# Reading side-chain swaps in a nanobody against BolA-like protein 3

The target, BolA-like protein 3 from Platyhelminthes: MFMPVFGKKPCNIALFARLLATVGETRLTKILAKTFVKARLIEVSDVSGGCGAMYKIRIESEDFGGMSVLSQHRAVKEALKSEIKDMHGLTISTKY

The starting binder, a 112-residue nanobody: EVQLVESGGGLVQAGGSLRLSCVASGISEHLIALAWYRQPPGNERDWVATIVDGQTAYADSVKGRFTVSRDNAKNTLYLQMNSLEPEDTATYYCWDFLDGIWGQGTLVTVSS

Predicted structure:
Amino acid sequence: MFMPVFGKKPCNIALFARLLATVGETRLTKILAKTFVKARLIEVSDVSGGCGAMYKIRIESEDFGGMSVLSQHRAVKEALKSEIKDMHGLTISTKY
Amino acid sequence: EVQLVESGGGLVQAGGSLRLSCVASGISEHLIALAWYRQPPGNERDWVATIVDGQTAYADSVKGRFTVSRDNAKNTLYLQMNSLEPEDTATYYCWDFLDGIWGQGTLVTVSS
């Protein structure tokens, strides 16, 4: 049994950390939901240990209809433009 | 854990009204972005309405007839459905954007 990590979540529970959204994950999800109102999936994961430096984002939405993958990614980045400047990395996956 | 429970469905005549509720159990700060979907018999789920921080959006087919609202104190999402039509017959689901979870659904049947 490992000791709890005082960063963001207990160390021995990677699944547990998965179940508790960080403040940053919640904030980004809210922004994306306002933009992509027909989304059937918005998954935002802080992959920097909860520090908000690196995110992986997956969106599946009917709002992407008729758009190229490049345009879909641009729309996601545009929605997050005020947030991206504070990130060191961002991975985007989109699906219509 | 967060669970969503829909209620308020039933049988109503065309032109009637119904108010659906979606009650969230658990910590409410995870329920800031919510939506209503519906699944007509034998069809896929269709988007109905979304609410995020008081901002709302509606499917064209329900604009002017349906109103979504939220009571943060009760962790409850509402769908007020007026001027109901037979094509509104469906199982209605609420959905949480953050956790990606669905409720169990509540059946609305609109008779002509």

The target's site spans a helix (Thr29, Lys30, Ala33, Lys34), a loop (Phe36 to Ala39) and a strand (Arg40 to Glu43), with Glu62 on another helix. Numbering is sequential along each chain, not by an antibody scheme.

No affinity has been measured here: all structures and outcomes are predictions. Each candidate swaps binder residues in the reference, the best design so far.

## Ala33Phe, Asp53Gln, Gln55Asp, Leu98Asn

Q: Binder Ala33 grazes target Ala33, Asp53 forms salt bridges with target Lys30 and Lys34, Gln55 touches that Lys34, and Leu98 meets target Ala21 and Thr26. Can phenylalanine, glutamine, aspartate and asparagine in their respective places be regarded as beneficial?

A: No, they are predicted to be detrimental. No reliable pose emerges. Losing the salt bridges may contribute, but the swaps cannot be separated.

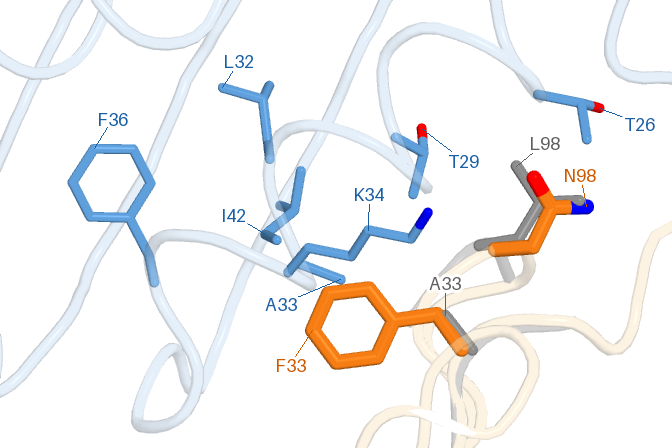
Leu98Asn and Ala33Phe overlaid near target Thr29, Ala33 and Lys34, with old side chains gray, new ones orange and target residues blue. Only one of the repeated predictions is pictured each time, with dashes for its possible hydrogen bonds; some don't hold up in repeat predictions, and the text doesn't count them.

## Ile32Leu, Val52Leu, Trp95Tyr, Leu98Phe

Q: Ile32 and Val52 lean on the target's helix, Trp95 on its Arg40 and Leu41, and Leu98 on its Ala21 and Thr26. Is a candidate with leucine at 32 and 52, tyrosine at 95 and phenylalanine at 98 an improvement?

A: No, it is a predicted step backward, with uncertain docking. Similar chemistry apparently does not guarantee a similar fit.

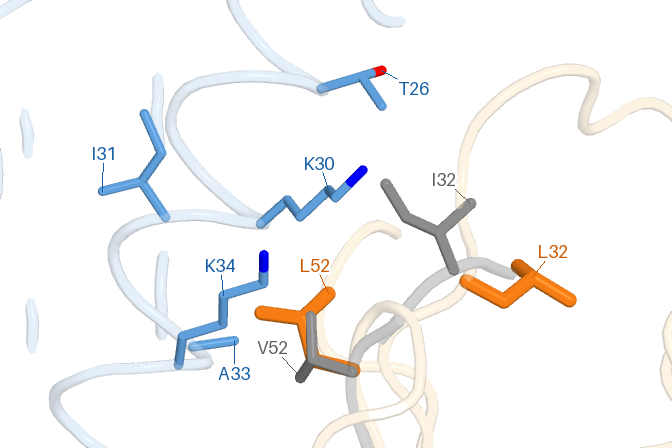
Val52Leu and Ile32Leu overlaid near target Lys30, Ala33 and Lys34.

## Thr50Asp

Q: Thr50, in CDR2, rests on target Val37 and hydrogen-bonds to its backbone. Does aspartate in place of Thr50 weaken or strengthen the grip?

A: It weakens the predicted grip, leaving no dependable pose. A charge probably sits poorly against this nonpolar valine.

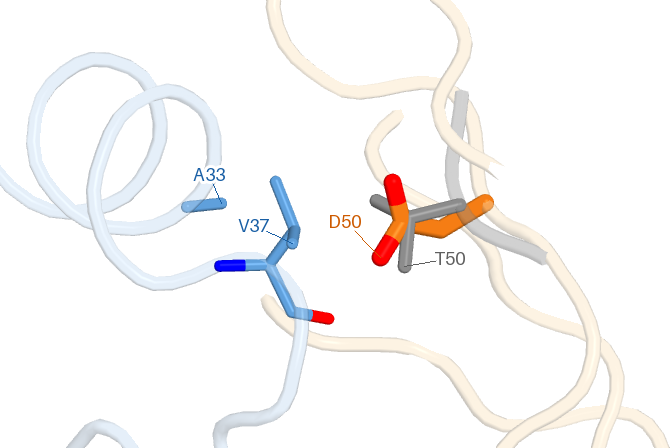
Thr50Asp overlaid near target Ala33 and Val37.

## Val52Trp

Q: Val52 nestles against target Lys30, Ala33 and Lys34. What does tryptophan in place of Val52 do to binding?

A: It weakens predicted binding, and the placement becomes uncertain. The large ring may not fit so close to the helix.

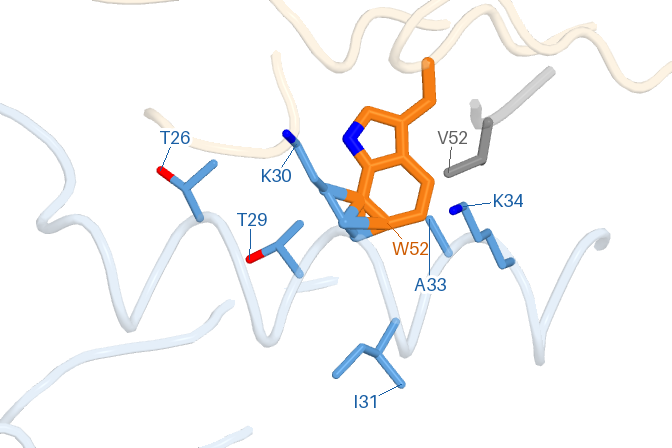
Val52Trp near target Lys30, Ala33 and Lys34.

## Gly100Arg

Q: Gly100, in CDR3, has no steady target contact. Does arginine in place of Gly100 favour or disfavour binding?

A: It strongly favours predicted binding, and this candidate becomes the reference. Arg100 reaches target Leu41 and Glu43. It likely helps by extending the interface along the strand and bringing positive charge near an acid.

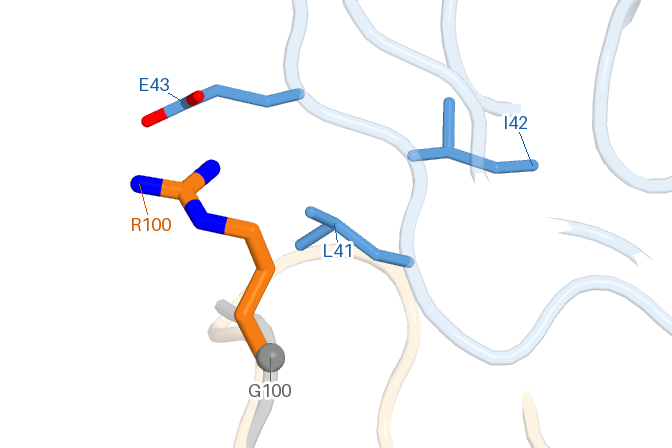
Gly100Arg near target Leu41, Ile42 and Glu43.

## Ile32Leu, Thr50Ser, Asp53Glu, Phe97Ile

Q: Ile32 touches target Lys30, Thr50 holds target Val37, Asp53 pairs with both helix lysines, and Phe97 covers target Ala33, Ala39 and Ile42. Can leucine, serine, glutamate and isoleucine in their respective places be considered beneficial?

A: No, they are predicted to be highly detrimental. No convincing pose remains. Trimming positions 50 and 97 may remove useful packing, though neither swap is isolated.

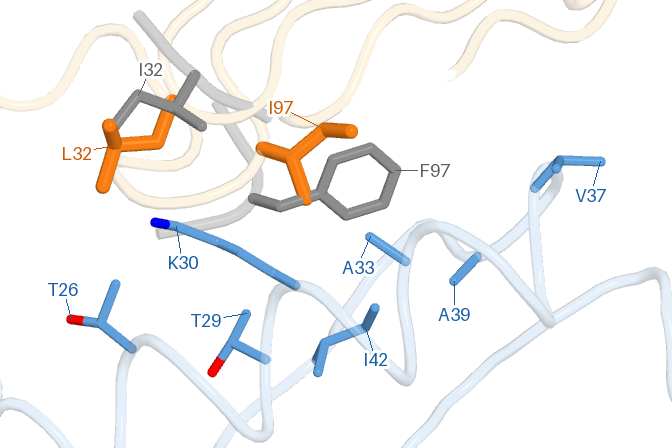
Phe97Ile and Ile32Leu near target Lys30, Ala33, Ala39 and Ile42.

## Ile32Phe, Asp53Glu, Phe97Met, Leu98Val

Q: Ile32, Asp53 and Phe97 have those same contacts, while Leu98 lies on target Thr26 and Thr29. Is a candidate with phenylalanine, glutamate, methionine and valine in their respective places an improvement?

A: Yes, it is a predicted improvement and the new reference, still carrying Arg100. Phe32 spans target Lys30 and Lys34, while Glu53 pairs with Lys34 alone. Met97 touches target Ala33, Val37 and Ala39, and Val98 meets target Thr29 and Lys30. Trp95 gains a hydrogen bond to the backbone of target Ala39, and Arg100 now forms a salt bridge with target Glu43. The better overall fit may outweigh binder Asp46 approaching the like-charged target Glu62, but no single swap can take the credit here.

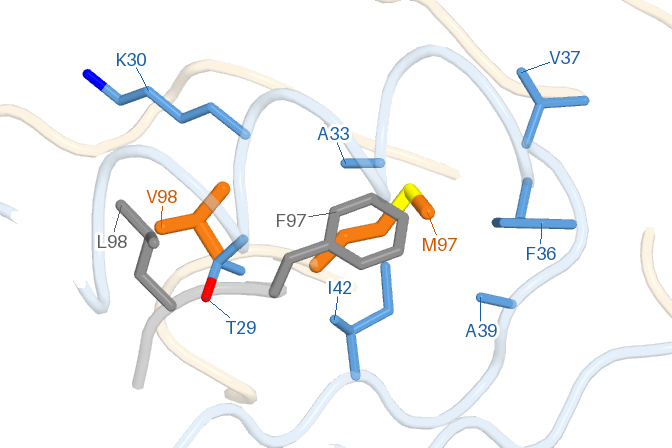
Phe97Met and Leu98Val near target Thr29, Lys30, Ala33, Val37 and Ala39.

## Phe32Ile, Glu53Asp, Val98Leu, Arg100Asp

Q: Phe32, Glu53 and Val98 hold the target's helix, and Arg100 pairs with its Glu43. Does restoring isoleucine, aspartate and leucine at the first three, with aspartate in place of Arg100, weaken or strengthen the grip?

A: It greatly weakens the predicted grip, and docking is unresolved. The three restored residues worked together earlier, so repulsion between Asp100 and target Glu43 is a plausible contributor.

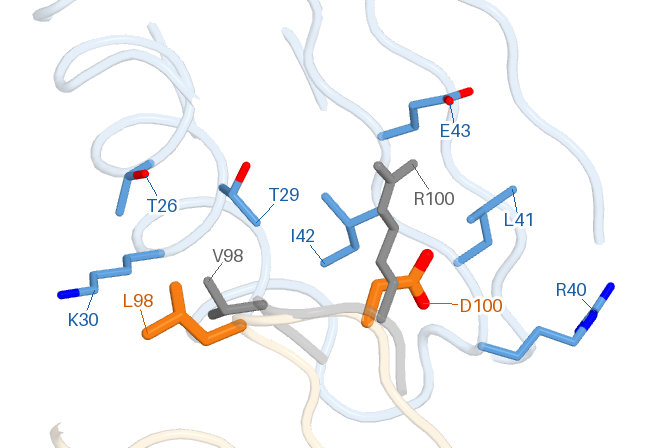
Arg100Asp and Val98Leu overlaid near target Thr29, Lys30 and Glu43.

## Thr50Leu, Val52Ala, Glu53Pro, Arg100Glu

Q: Thr50 bonds to target Val37, Val52 and Glu53 meet target Lys34, and Arg100 pairs with target Glu43. What do leucine, alanine, proline and glutamate in their respective places do to binding?

A: They sharply weaken predicted binding. The nanobody docks differently, with Leu50 on target Phe16, Ala52 on target Leu19 and Glu100 paired with target Arg27. Several original anchors vanish together, which may explain the move.

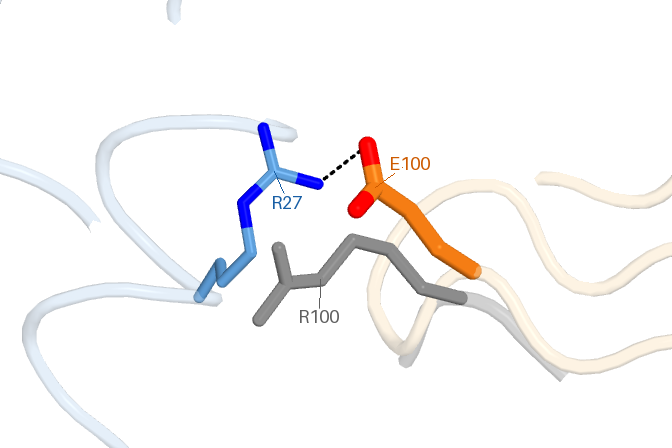
Arg100Glu in an overlay near target Arg27.

## His30Glu, Phe32Tyr, Glu53Asp, Arg100Asp

Q: His30 brushes target Lys30, Phe32 covers both helix lysines, Glu53 pairs with target Lys34, and Arg100 with target Glu43. Do glutamate, tyrosine, aspartate and aspartate in their respective places favour or disfavour binding?

A: They strongly disfavour predicted binding. In a different pose, the first three lack steady contacts, and Asp100 pairs with target Arg27 near the like-charged Glu83. A new salt bridge seems poor compensation for the original interface.

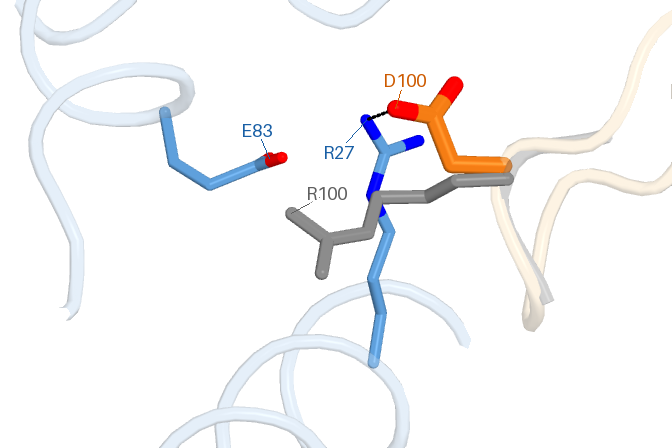
Arg100Asp in an overlay near target Arg27 and Glu83.

## Phe32His, Ala33Pro, Glu53Gly, Val98Tyr

Q: Phe32, binder Ala33, Glu53 and Val98 all touch the target's helix, the alanine only lightly. Can histidine, proline, glycine and tyrosine in their respective places be regarded as beneficial?

A: No, the prediction is severely detrimental, with no trustworthy pose. Glycine removes a salt bridge and proline may distort the backbone, but the cause is unresolved.

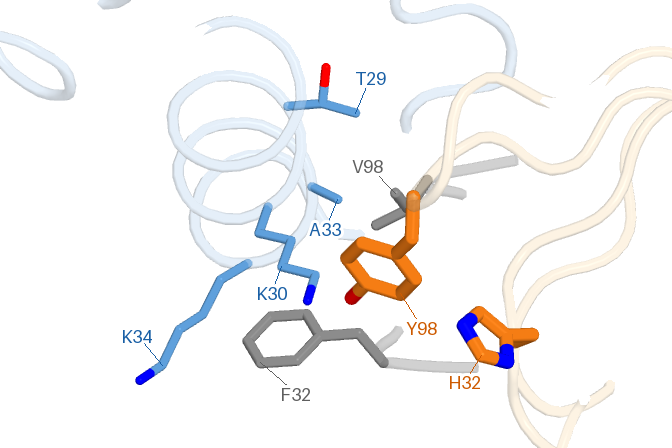
Val98Tyr and Phe32His near target Thr29, Lys30, Ala33 and Lys34.

## Glu29Leu

Q: Glu29, in CDR1, makes no lasting target contact. Is leucine in place of Glu29 an improvement?

A: No, it is a large predicted step backward, and the pose becomes uncertain. The contacts do not explain this, though loop shape or long-range attraction to the target's lysines might.

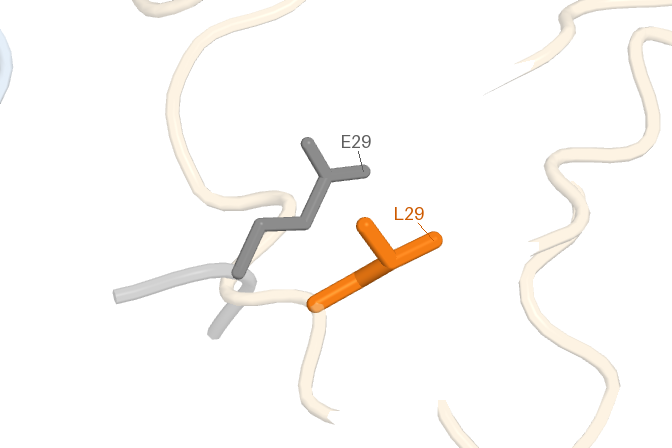
Glu29Leu, with no target residue close enough to be drawn.

## Ala57Trp

Q: Ala57, in CDR2, just skims target Val37. Does tryptophan in place of Ala57 weaken or strengthen the grip?

A: It weakens the predicted grip considerably. Trp57 bonds to the backbone of target Val37 and touches target Lys38, Arg40 and Glu62. However, the pose shifts, and binder Tyr37 loses its hydrogen bonds to the backbone of target Lys38 and Ala39. Those bonds may be worth more than the added contacts.

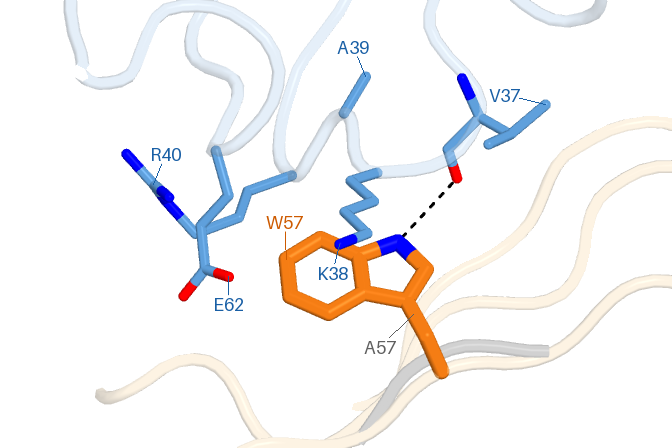
Ala57Trp in an overlay near target Val37, Lys38, Arg40 and Glu62.

## Phe32Val

Q: Phe32, in CDR1, lies across target Lys30 and Lys34. What does valine in place of Phe32 do to binding?

A: It greatly weakens predicted binding. Val32 touches only Lys30, and Met97 loses target Val37, although Glu53 gains a salt bridge with Lys30. Valine is probably too short to cover both lysines' hydrocarbon stems.

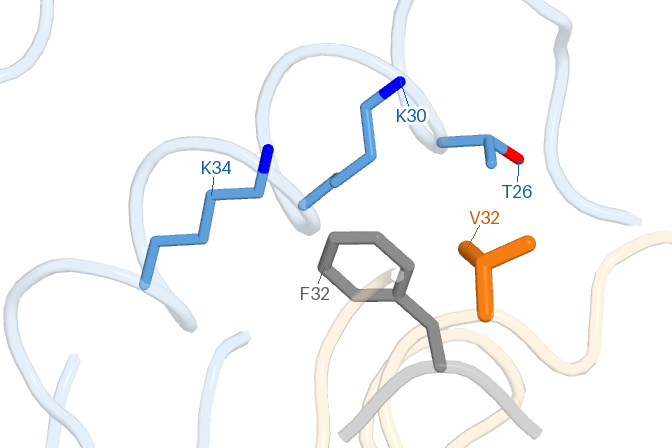
Phe32Val near target Thr26, Lys30 and Lys34.

## Glu29Asn, Thr50Ile, Trp95Glu, Arg100Tyr

Q: Glu29 has no steady partner, Thr50 and Trp95 bond to the target's loop backbone, and Arg100 pairs with its Glu43. Do asparagine, isoleucine, glutamate and tyrosine in their respective places favour or disfavour binding?

A: They heavily disfavour predicted binding. The nanobody docks differently, with Tyr100 on target Met1 and Arg27 and the other three lacking steady contacts. Removing several polar anchors at once is a likely reason.

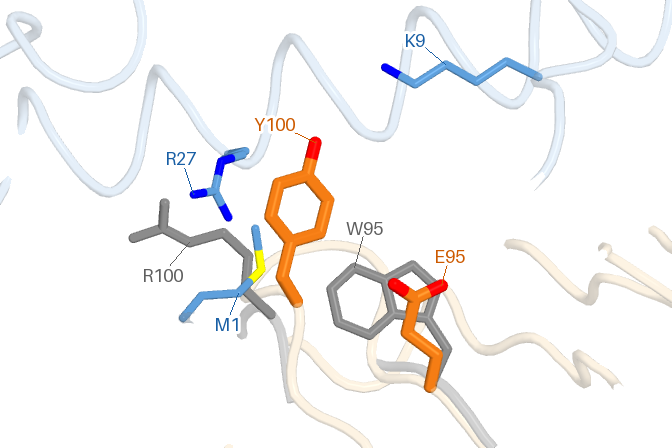
Arg100Tyr and Trp95Glu in an overlay near target Met1, Lys9 and Arg27.

## Phe32Leu

Q: Phe32 spans the target's two helix lysines. Can leucine in place of Phe32 be considered beneficial?

A: No, it is predicted to be very detrimental. Leu32 keeps only target Lys30, and Trp95 loses its bond to target Ala39. Hydrophobicity alone seems insufficient without the ring's reach.

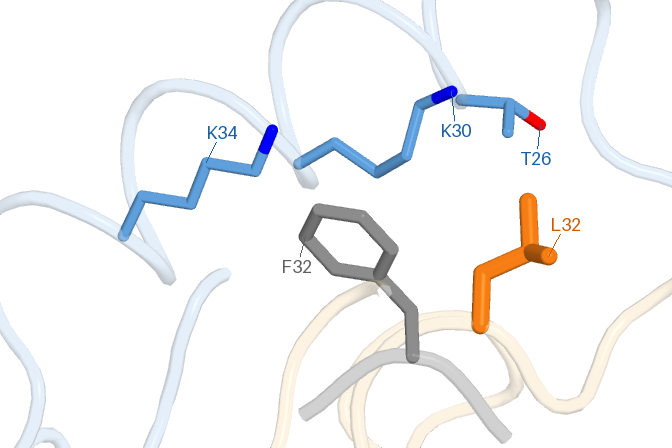
Phe32Leu near target Thr26, Lys30 and Lys34.

## Val98Ile

Q: Val98, in CDR3, sits against target Thr29 and Lys30. Is isoleucine in place of Val98 an improvement?

A: No, it is a major predicted step backward. Ile98 adds target Thr26, but the pose shifts and binder Tyr37 loses both bonds to the target's loop backbone. One extra carbon may be enough to lever the interface out of position.

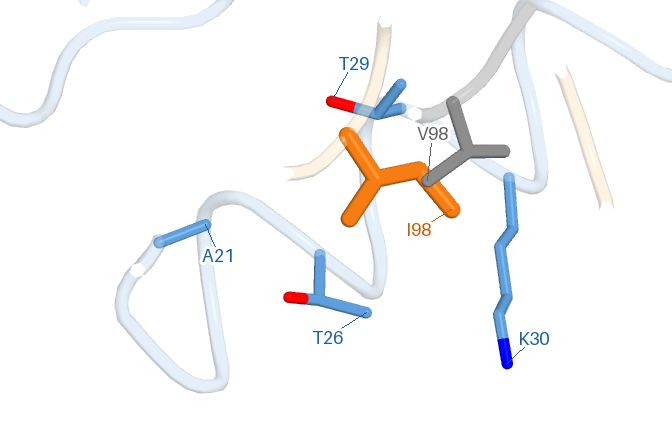
Val98Ile near target Thr26, Thr29 and Lys30.

## Phe32Ile

Q: Phe32 rests on target Lys30 and Lys34. Does isoleucine in place of Phe32, restoring the starting residue, weaken or strengthen the grip?

A: It weakens the predicted grip substantially. Ile32 misses Lys34, Val98 loses target Thr29, and Arg100 stops packing against target Glu43. As with valine and leucine, this suggests the ring helps seat the whole interface.

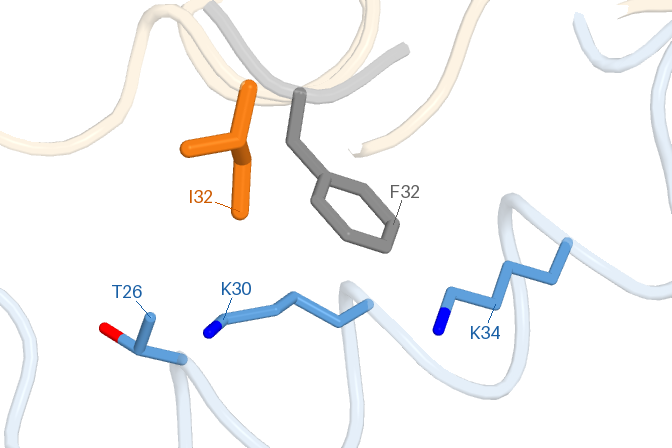
Phe32Ile near target Thr26, Lys30 and Lys34.

## What this target wants

The best design carries Phe32, Glu53, Met97, Val98 and Arg100. It has a confidently modelled interface and is predicted to bind far better than the start.

Its sequence: EVQLVESGGGLVQAGGSLRLSCVASGISEHLFALAWYRQPPGNERDWVATIVEGQTAYADSVKGRFTVSRDNAKNTLYLQMNSLEPEDTATYYCWDMVDRIWGQGTLVTVSS

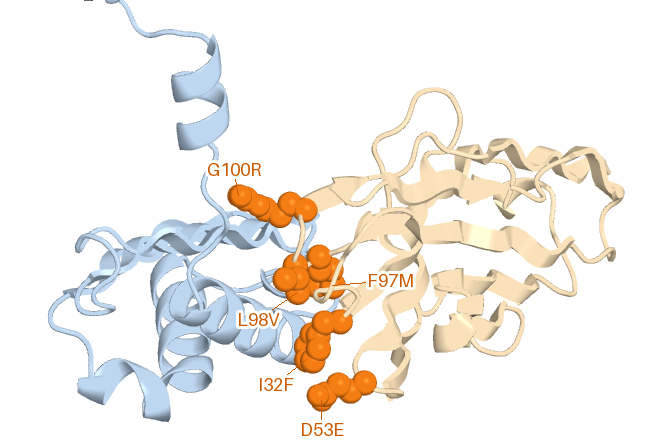
The final complex, with the target pale blue, the binder pale orange and side chains that differ from the start as orange spheres.

Along the target's helix, the predictions favour a phenylalanine ring at binder position 32 across Lys30 and Lys34, and compact valines at 52 and 98. An acid at 53 pairs with target Lys34, and a flexible methionine at 97 covers target Ala33, Val37 and Ala39, though neither is tested alone.

At the target's loop, they favour keeping the hydrogen bonds from binder Tyr37, Thr50 and Trp95 to the backbone of Val37 to Ala39. At its strand, they favour a long, positive side chain at binder position 100, facing target Glu43.

They argue against acids at binder positions 50 and 100, smaller aliphatic residues at 32, extra bulk at 52, 57 or 98, and leucine in place of Glu29. Added contacts appear to help only when the existing anchors stay in place.